A phenylalanine, with its flat, water-avoiding ring, sits on a strand of this target, a bacterial PaaI family thioesterase. Around it lie leucines, charged and polar side chains, and a loop containing a proline. The binder is a nanobody, and each trial makes one change to the best design so far. Every structure and every effect on binding here is computed, not measured.

Target sequence: MSDKRTGPFWDMIEGRIPAPAAAQLLGWKLLDVDPEAGKIRVQFGGTEQFLNPAGTIQGGLLSAMLDDTMGPAAVAFLGGSRLVQTLELKVNFIRPGKVGLIFGEGRVLHHGRNIMFLEGTLKNPDAEIIATGTATARILPVA

Starting nanobody: EVQLVESGGGVVQPGGSLRLSCVASRITSKMLVWAWYRQTPGNQRDWLATIIIFGDTAYADSVKGRFTVSRDNAKNTVYLQMNSLRPEDTALYYCRDNDNDYWGQGTLVTVSS

Predicted starting complex, target first:
Amino acid sequence: MSDKRTGPFWDMIEGRIPAPAAAQLLGWKLLDVDPEAGKIRVQFGGTEQFLNPAGTIQGGLLSAMLDDTMGPAAVAFLGGSRLVQTLELKVNFIRPGKVGLIFGEGRVLHHGRNIMFLEGTLKNPDAEIIATGTATARILPVA
Amino acid sequence: EVQLVESGGGVVQPGGSLRLSCVASRITSKMLVWAWYRQTPGNQRDWLATIIIFGDTAYADSVKGRFTVSRDNAKNTVYLQMNSLRPEDTALYYCRDNDNDYWGQGTLVTVSS
């Protein structure tokens, strides 16, 4: 039997507590995670409420999806009980985001005692890159 | 490395139906995201439909309402049900593991009167 995972992150994944409101807004759902490798794959749901005047998903919302890709990768890497706080998020917008499924891929690039460096990518159902991002995150003290 | 094999292509009259299958073998990881594409000579492959491991789907506008993707995880198989076929649906149809970028060899669909 595999190790039982515990902590707020795993409680959310296993349905014991609700997802955070921002994750619910974005339609966040875990597809796969490798905590030891610091890698995660997630899905989001783009909605009509997210559209800019050109009819594509507003860049700030794509940025939020990237943050909700990279942050959970960091939390899972740390064991699921430590939270992180994004200090910097840089995003390149490559292709328009559309209503419907959006996939996030995230990984931990490097971690120190108090700081993590992260990267992420959003892709459409055709596996084309929508956006890429990097982030610096502070590891929050144990509560 | 996964190996993908499509089947079920053939010749059909306009308005007809076909069901394509794609079987995955030599699986080394989860088949998280599968997709169907098609290609006509001289053109790039066109994305048609995607299905994820949990069953959620996405469709290109050109096939929405006519094509349905489904999967049988126990058999490592994805299906494309194609209804109301038109001559412009004539193409070589591929399945793809979009997560790891593996392609099948394709199955030919011909729609002609």
């Amino acid at each position: 039997m595999s190790d039982k995972r515990t902590g707020p992150f795993w409680d959310m994944i296993e349905g014991r507590i609700p997802a955070p409101a921002a994750a619910q807004l974005l339609g966040w759902k875990l597809l796969d995670v490798d905590p030891e490798a610091g890698k995660i794959r997630v899905q989001f749901g783009g909605t009509e409420q997210f559209l800019n005047p050109a009819g594509t998903i507003q860049g700030g919302l794509l940025s939020a999806m990237l943050d909700d890709t990279m942050g959970p990768a960091a939390v899972a890497f740390l064991g699921g009980s430590r939270l992180v706080q994004t200090l910097e998020l840089k995003v390149n917008f490559i292709r328009p985001g559309k209503v419907g499924l959006i996939f996030g891929e995230g990984r931990v690039l490097h971690h120190g005692r108090n700081i993590m460096f992260l990267e992420g990518t959003l892709k459409n159902p055709d596996a084309e890159i929508i956006a890429t991002g990097t982030a610096t995150a502070r590891i929050l003290p144990v509560a | 490395e996964v190996q993908l094999v499509e089947s079920g292509g053939g010749v059909v009259q306009p308005g007809g139906s076909l069901r394509l299958s794609c079987v995955a073998s030599r699986i080394t990881s989860k088949m998280l995201v599968w997709a169907w594409y098609r290609q006509t000579p001289g053109n790039q492959r066109d994305w048609l439909a995607t299905i994820i491991i949990f069953g959620d789907t996405a469709y290109a506008d050109s096939v929405k309402g006519r094509f349905t993707v489904s999967r049988d995880n126990a058999k490592n198989t994805v299906y494309l049900q194609m209804n109301s076929l038109r001559p412009e649906d004539t193409a070589l149809y591929y399945c793809r593991d979009n997560d790891n970028d593996y392609w099948g060899q394709g199955t030919l669909v011909t729609v002609s009167s």

Numbering runs sequentially along each chain, without an antibody scheme. CDR1, CDR2 and CDR3 are the nanobody's variable loops.

## Trial 1: position 56

What does p.Asp56Ile, an acid-to-hydrocarbon swap in CDR2, do?

Result: It is predicted to be very harmful. The binder's Asp56 hydrogen-bonds to target Gln43 and rests against target Leu101. Isoleucine might suit the leucine but has no side-chain atom for that bond. The variant cannot be placed reliably on the target, so this explanation is only an inference.

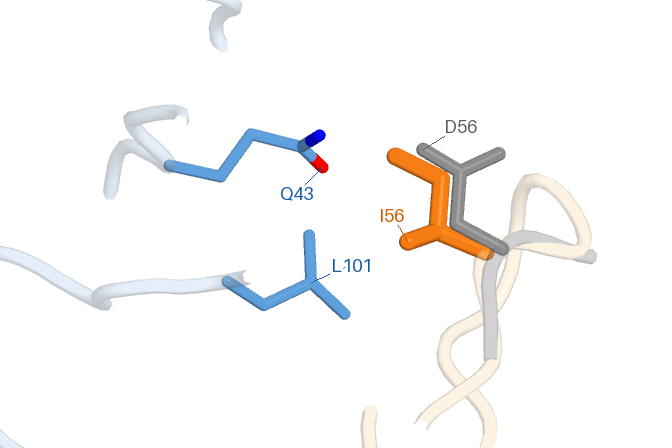
p.Asp56Ile overlaid on the earlier pose near target Gln43 and Leu101, with the old side chain gray, the new one orange and target residues blue. These views use one predicted model apiece and draw its polar contacts as dashes; the discussion ignores those that don't recur across predictions.

## Trial 2: position 54

How does p.Phe54His, which gives CDR2 a smaller, polar ring, fare?

Result: The variant is a better predicted binder and becomes the best design so far. Phenylalanine lies against target Lys29 and Leu31, whereas histidine hydrogen-bonds to the backbone of target Leu30. The binder's Asp56 also gains a salt bridge, a pairing of opposite charges, with Lys29. A ring able to hydrogen-bond seems to suit this strand.

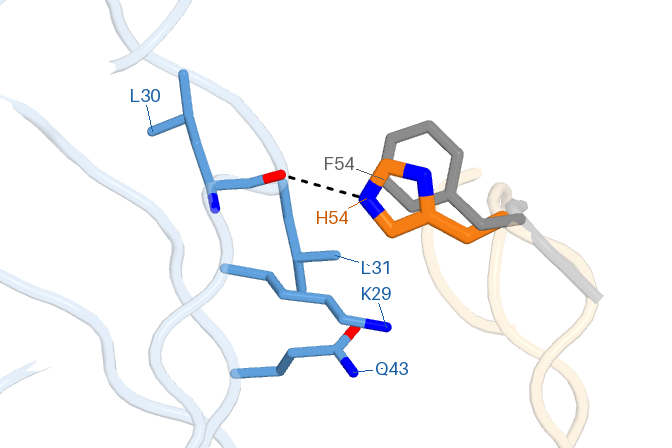
p.Phe54His beside target Lys29, Leu30, Leu31 and Gln43.

## Trial 3: position 50

What follows when p.Thr50His brings the same ring to the start of CDR2?

Result: This design is far inferior by the score. The binder's Thr50 fits against target Pro125 and hydrogen-bonds to its backbone. With histidine the nanobody adopts another pose, in which the ring touches target Phe77 and bonds to its backbone instead. The original niche probably cannot accommodate it.

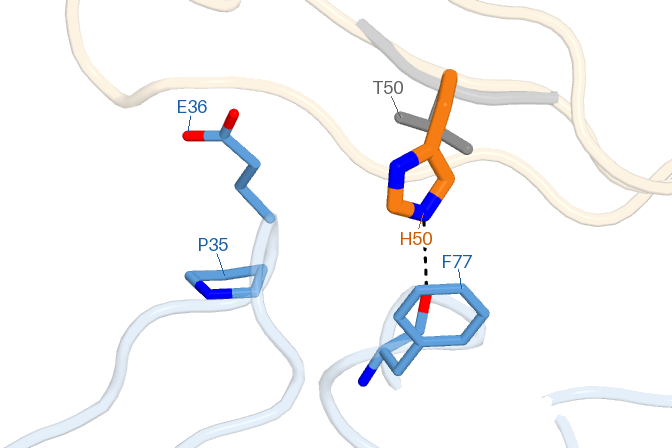
p.Thr50His near target Pro35, Glu36 and Phe77, with the old binder overlaid on the variant's pose.

## Trial 4: position 30

What is the effect of p.Lys30Tyr in CDR1?

Result: The variant is expected to be a weaker binder. The binder's Lys30 forms a salt bridge with target Asp32, while tyrosine makes no lasting contact with the target. A neutral ring apparently cannot stand in for the positive charge.

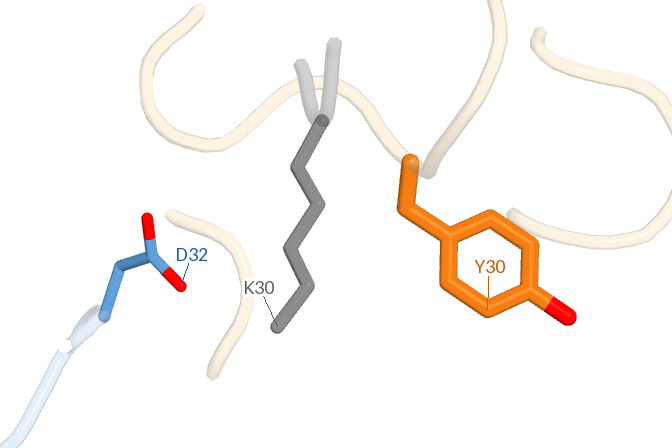
p.Lys30Tyr near target Asp32.

## Trial 5: position 99

How does the design respond to p.Asp99Ser, which removes a CDR3 charge?

Result: The change is predicted to be harmful. The binder's Asp99 pairs with positively charged target Arg41. Serine reaches Arg41 only through a backbone hydrogen bond, and the binder's Leu32 loses touch with that arginine. The salt bridge seems worth more than its replacement.

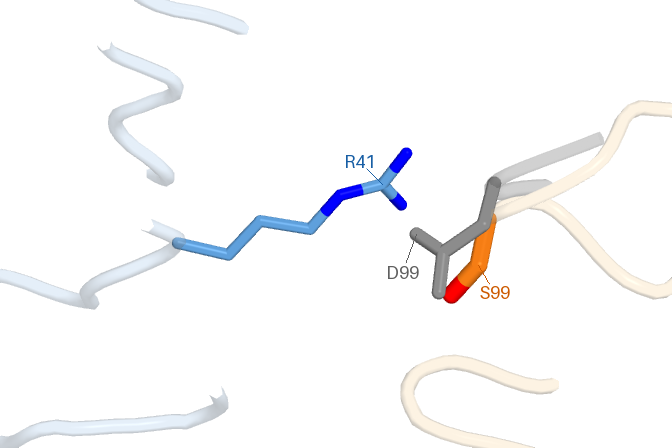
p.Asp99Ser near target Arg41.

## Trial 6: position 98

What about p.Asn98Ile, a nonpolar residue of similar size in CDR3?

Result: It gives a much poorer predicted binder. The binder's Asn98 hydrogen-bonds to the backbone of target Pro125 and touches target Ala127. Isoleucine keeps only the alanine contact. A backbone oxygen covered by a binder generally needs a hydrogen-bond donor, which may explain the cost.

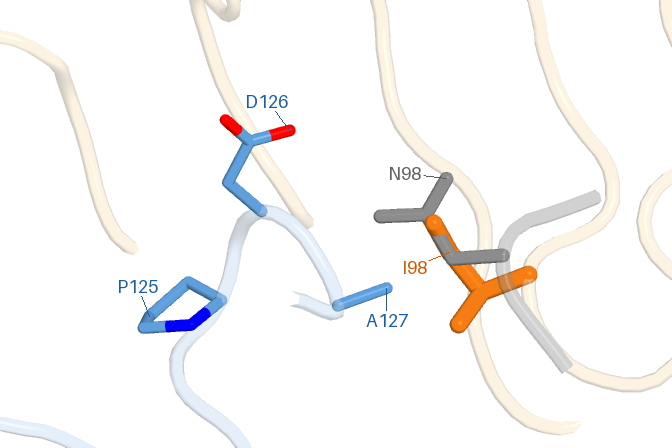
p.Asn98Ile beside target Pro125, Asp126 and Ala127.

## Trial 7: position 52

What does p.Ile52Pro mean for CDR2?

Result: Binding is expected to be much weaker. The binder's Ile52 sits against target Phe103, and with proline no dependable pose emerges. Proline restricts the backbone and removes its amide hydrogen, so it may distort the loop.

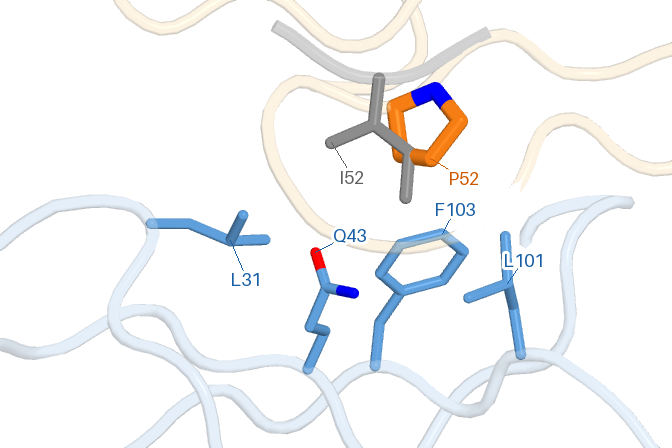
p.Ile52Pro overlaid on the earlier pose near target Leu31, Gln43, Leu101 and Phe103.

## Trial 8: position 50

How does p.Thr50Asn, one polar residue for another, turn out?

Result: By the score, it is far inferior. Threonine both touches and hydrogen-bonds to target Pro125, but the asparagine variant has no trustworthy placement. Since histidine and asparagine can both donate hydrogen bonds, threonine's compact, branched shape probably matters too.

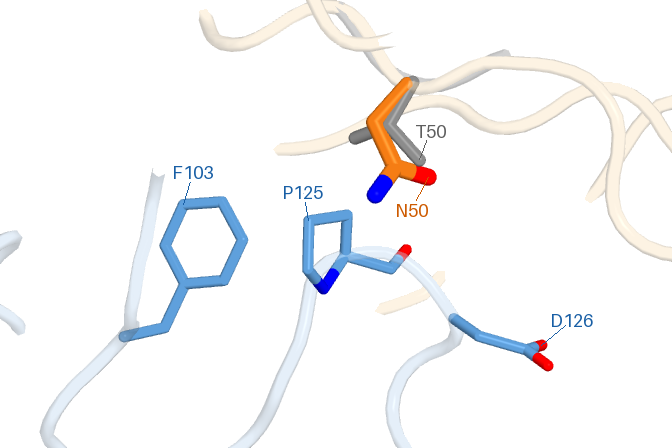
p.Thr50Asn overlaid on the earlier pose near target Phe103, Pro125 and Asp126.

## Trial 9: position 33

What comes of p.Val33Ile, one extra carbon in CDR1?

Result: The change is predicted to be helpful, and it joins p.Phe54His in the best design so far. Valine and isoleucine both lie against target Phe103, so the contacts alone do not explain the gain. The longer side chain may fill the space beside the ring more fully.

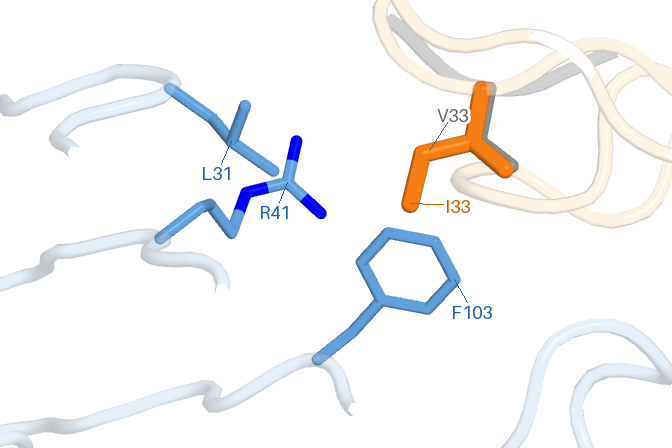
p.Val33Ile among target Leu31, Arg41 and Phe103.

## Trial 10: position 98

What happens when p.Asn98Glu places an acid in CDR3?

Result: This is a far poorer predicted binder. The asparagine's bond to the backbone of target Pro125 is one that charged glutamate, like isoleucine, cannot donate. Target Asp126 might also repel the new charge, although the pose is too uncertain to tell.

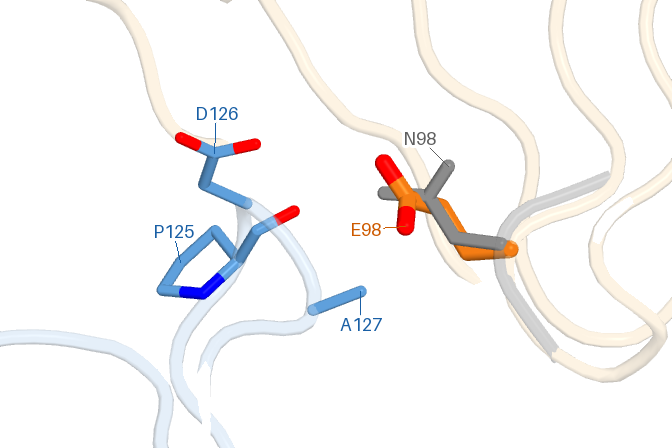
p.Asn98Glu overlaid on the earlier pose near target Pro125, Asp126 and Ala127.

## Trial 11: position 30

What if p.Lys30Gly removes this CDR1 side chain altogether?

Result: The variant is inferior by the score. The salt bridge to target Asp32 disappears, and glycine finds no consistent partner. Large and small replacements both cost something, which points to the missing charge more than to size.

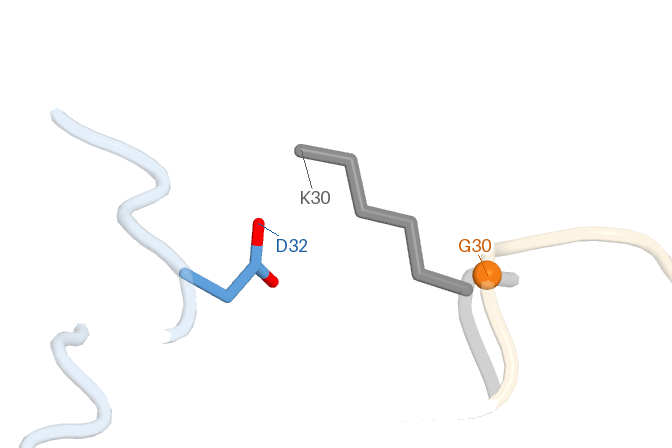
p.Lys30Gly near target Asp32.

## Trial 12: position 54

How does p.His54Tyr, a larger polar ring in CDR2, compare?

Result: It is predicted to be harmless but no improvement, so histidine stays. Tyrosine also hydrogen-bonds to the backbone of target Leu30 and lies along target Lys29, Leu30 and Leu31. However, the binder's Asp56 loses its salt bridge with Lys29. The added packing and the lost pairing may offset each other.

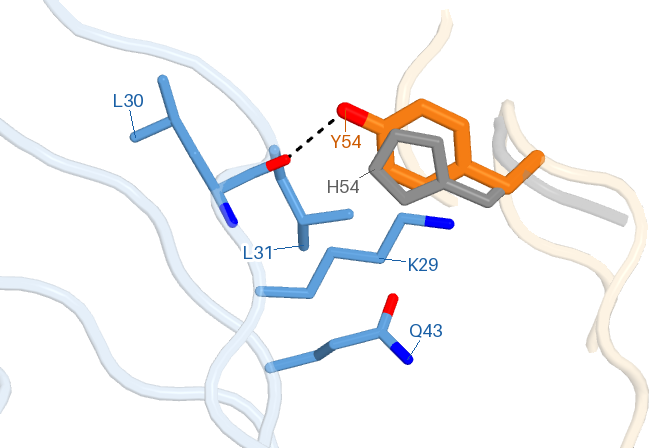
p.His54Tyr beside target Lys29, Leu30, Leu31 and Gln43.

## Trial 13: position 56

What is the outcome of p.Asp56Pro in CDR2?

Result: A much weaker binder is expected. Proline still touches target Leu101 but gives up the salt bridge to target Lys29 and the hydrogen bond to target Gln43. Elsewhere, the binder's Asp99 gains packing against target Arg41, while its Tyr37 loses packing against target Asp126. As with isoleucine, hydrocarbon seems no substitute for the polar bonds.

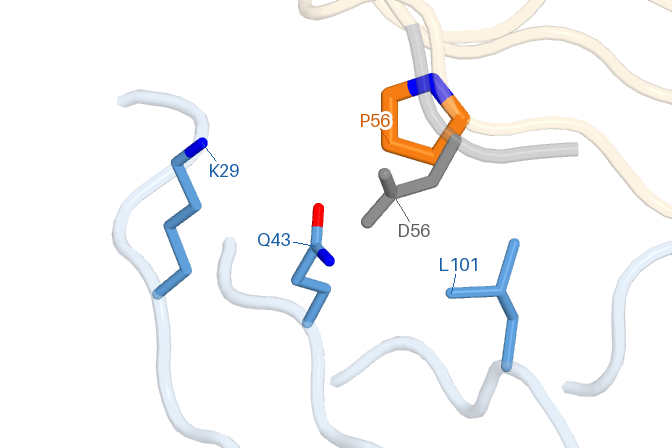
p.Asp56Pro near target Lys29, Gln43 and Leu101.

## Trial 14: position 96

What does p.Arg96Gln do at the base of CDR3?

Result: The change is predicted to be severely harmful. The binder's Arg96 only grazes target Asp126 and Ala127, and glutamine makes no stable contact. The wider effects say more: framework Tyr37 loses its packing and a hydrogen bond with Asp126, and framework Trp47 loses a bond to the backbone of target Pro125. The binder's Thr50 does gain contact with target Phe103. Arginine may support its neighbours or provide favorable charge near Asp126.

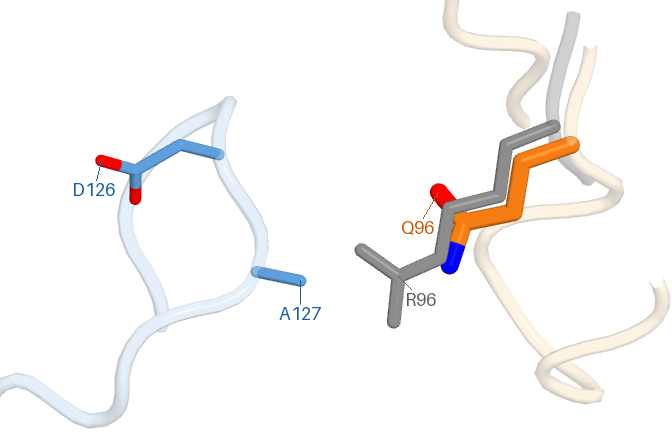
p.Arg96Gln near target Asp126 and Ala127.

## Trial 15: position 52

Where does p.Ile52Thr, a smaller, hydroxyl-bearing residue in CDR2, lead?

Result: The variant is superior by the score and is now the best design so far. Threonine keeps isoleucine's contact with target Phe103, adds packing against target Gln43 and Leu101, and hydrogen-bonds to Gln43. The binder's Ile33 now reaches target Leu31 and its Thr50 reaches Phe103, though its Leu32 leaves target Arg41. Threonine is branched like isoleucine, so unlike proline it probably preserves the loop while serving both polar and nonpolar neighbours.

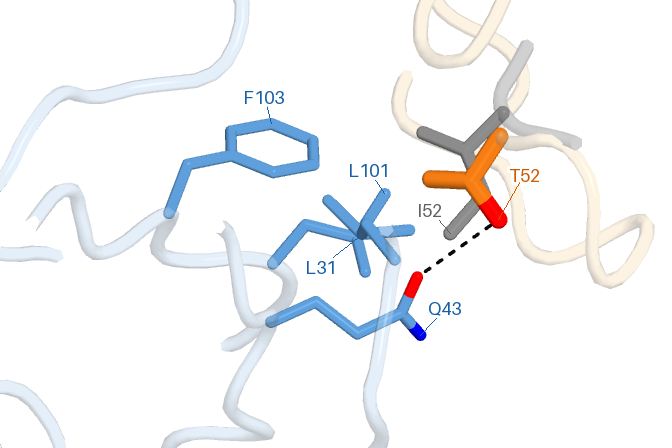
p.Ile52Thr among target Leu31, Gln43, Leu101 and Phe103.

## Trial 16: position 57

How does p.Thr57Ser, one methyl group fewer in CDR2, perform?

Result: The change is predicted to be neutral and is not carried forward. Threonine and serine each just brush target Leu101, so the methyl group seems to contribute little.

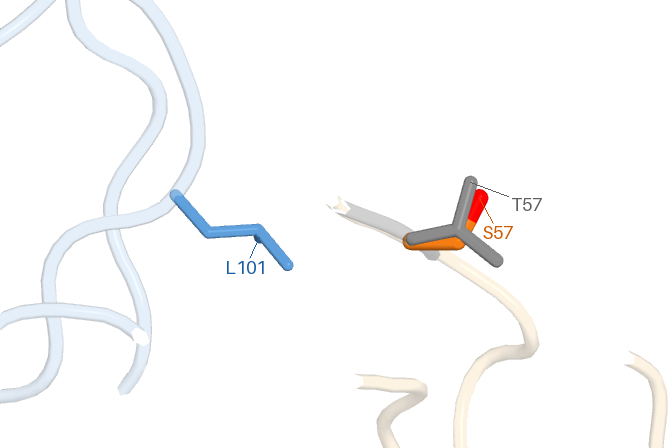
p.Thr57Ser near target Leu101.

## Trial 17: position 33

What follows from p.Ile33Met, an unbranched alternative in CDR1?

Result: The designs are about level by the score, and isoleucine remains. Both side chains nestle against target Leu31 and Phe103. The binder's Leu32 regains target Arg41, while its Thr50 loses Phe103. Enough nonpolar bulk appears to matter more here than exact shape.

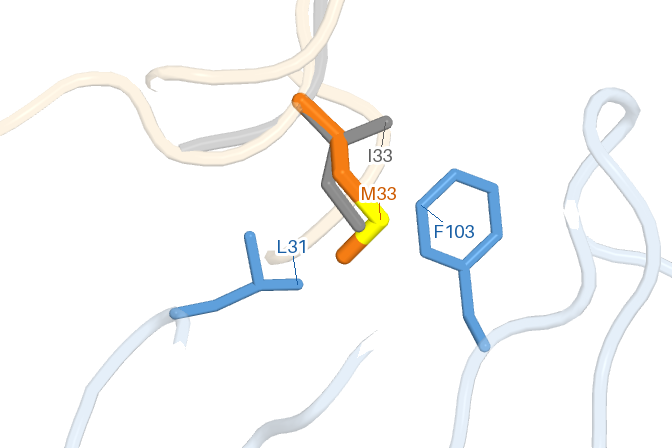
p.Ile33Met beside target Leu31 and Phe103.

## Trial 18: position 33

And how does p.Ile33Gly fare at the same position?

Result: It makes a far poorer predicted binder. Glycine keeps no firm contact with target Leu31 or Phe103. The binder's Tyr37 and Asn98 also lose their packing against target Asp126 and Ala127 respectively, and its Trp47 loses the bond to the backbone of target Pro125. Removing the side chain probably leaves a gap that loosens the wider interface.

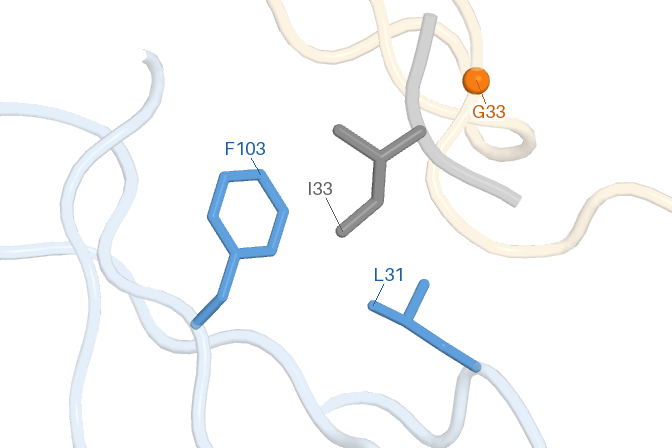
p.Ile33Gly beside target Leu31 and Phe103.

## The resulting design

The best design overall carries p.Val33Ile + p.Ile52Thr + p.Phe54His. It is expected to be a much stronger binder than the starting nanobody, and its interface is predicted with confidence.

Final nanobody: EVQLVESGGGVVQPGGSLRLSCVASRITSKMLIWAWYRQTPGNQRDWLATITIHGDTAYADSVKGRFTVSRDNAKNTVYLQMNSLRPEDTALYYCRDNDNDYWGQGTLVTVSS

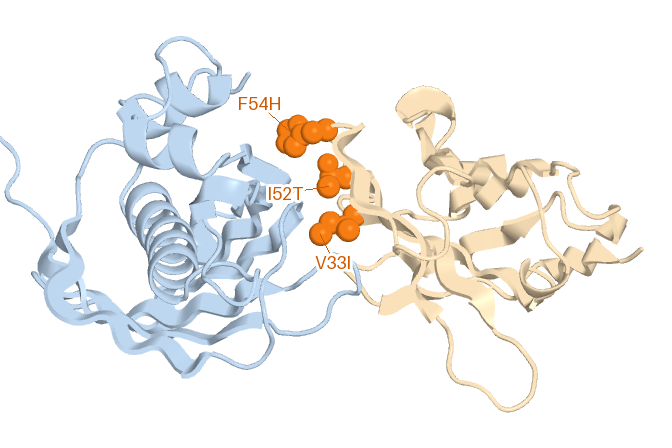
The whole final complex, with the target pale blue, the binder pale orange and the side chains that differ from the start as orange spheres.

## What this target wants

On the target's strands, the predictions favor a sizeable nonpolar side chain, isoleucine or methionine, at binder position 33 against Leu31 and Phe103. They favor threonine at 52, which touches Phe103 while bonding to Gln43, and histidine or tyrosine at 54 to bond to the Leu30 backbone. They also favor complementary charges: binder Lys30 with target Asp32, binder Asp56 with target Lys29 and its polar neighbour Gln43, and binder Asp99 with target Arg41.

At the target's Pro125 to Ala127 loop, the predictions favor keeping the binder's compact Thr50 and its Asn98, both bonded to the Pro125 backbone. Arg96 appears to support the framework contacts of Tyr37 and Trp47, which are not themselves varied.

The predictions count against removing those charges, enlarging position 50, replacing the donor at 98 with hydrocarbon or acid, putting proline at 52 or 56, and emptying position 33.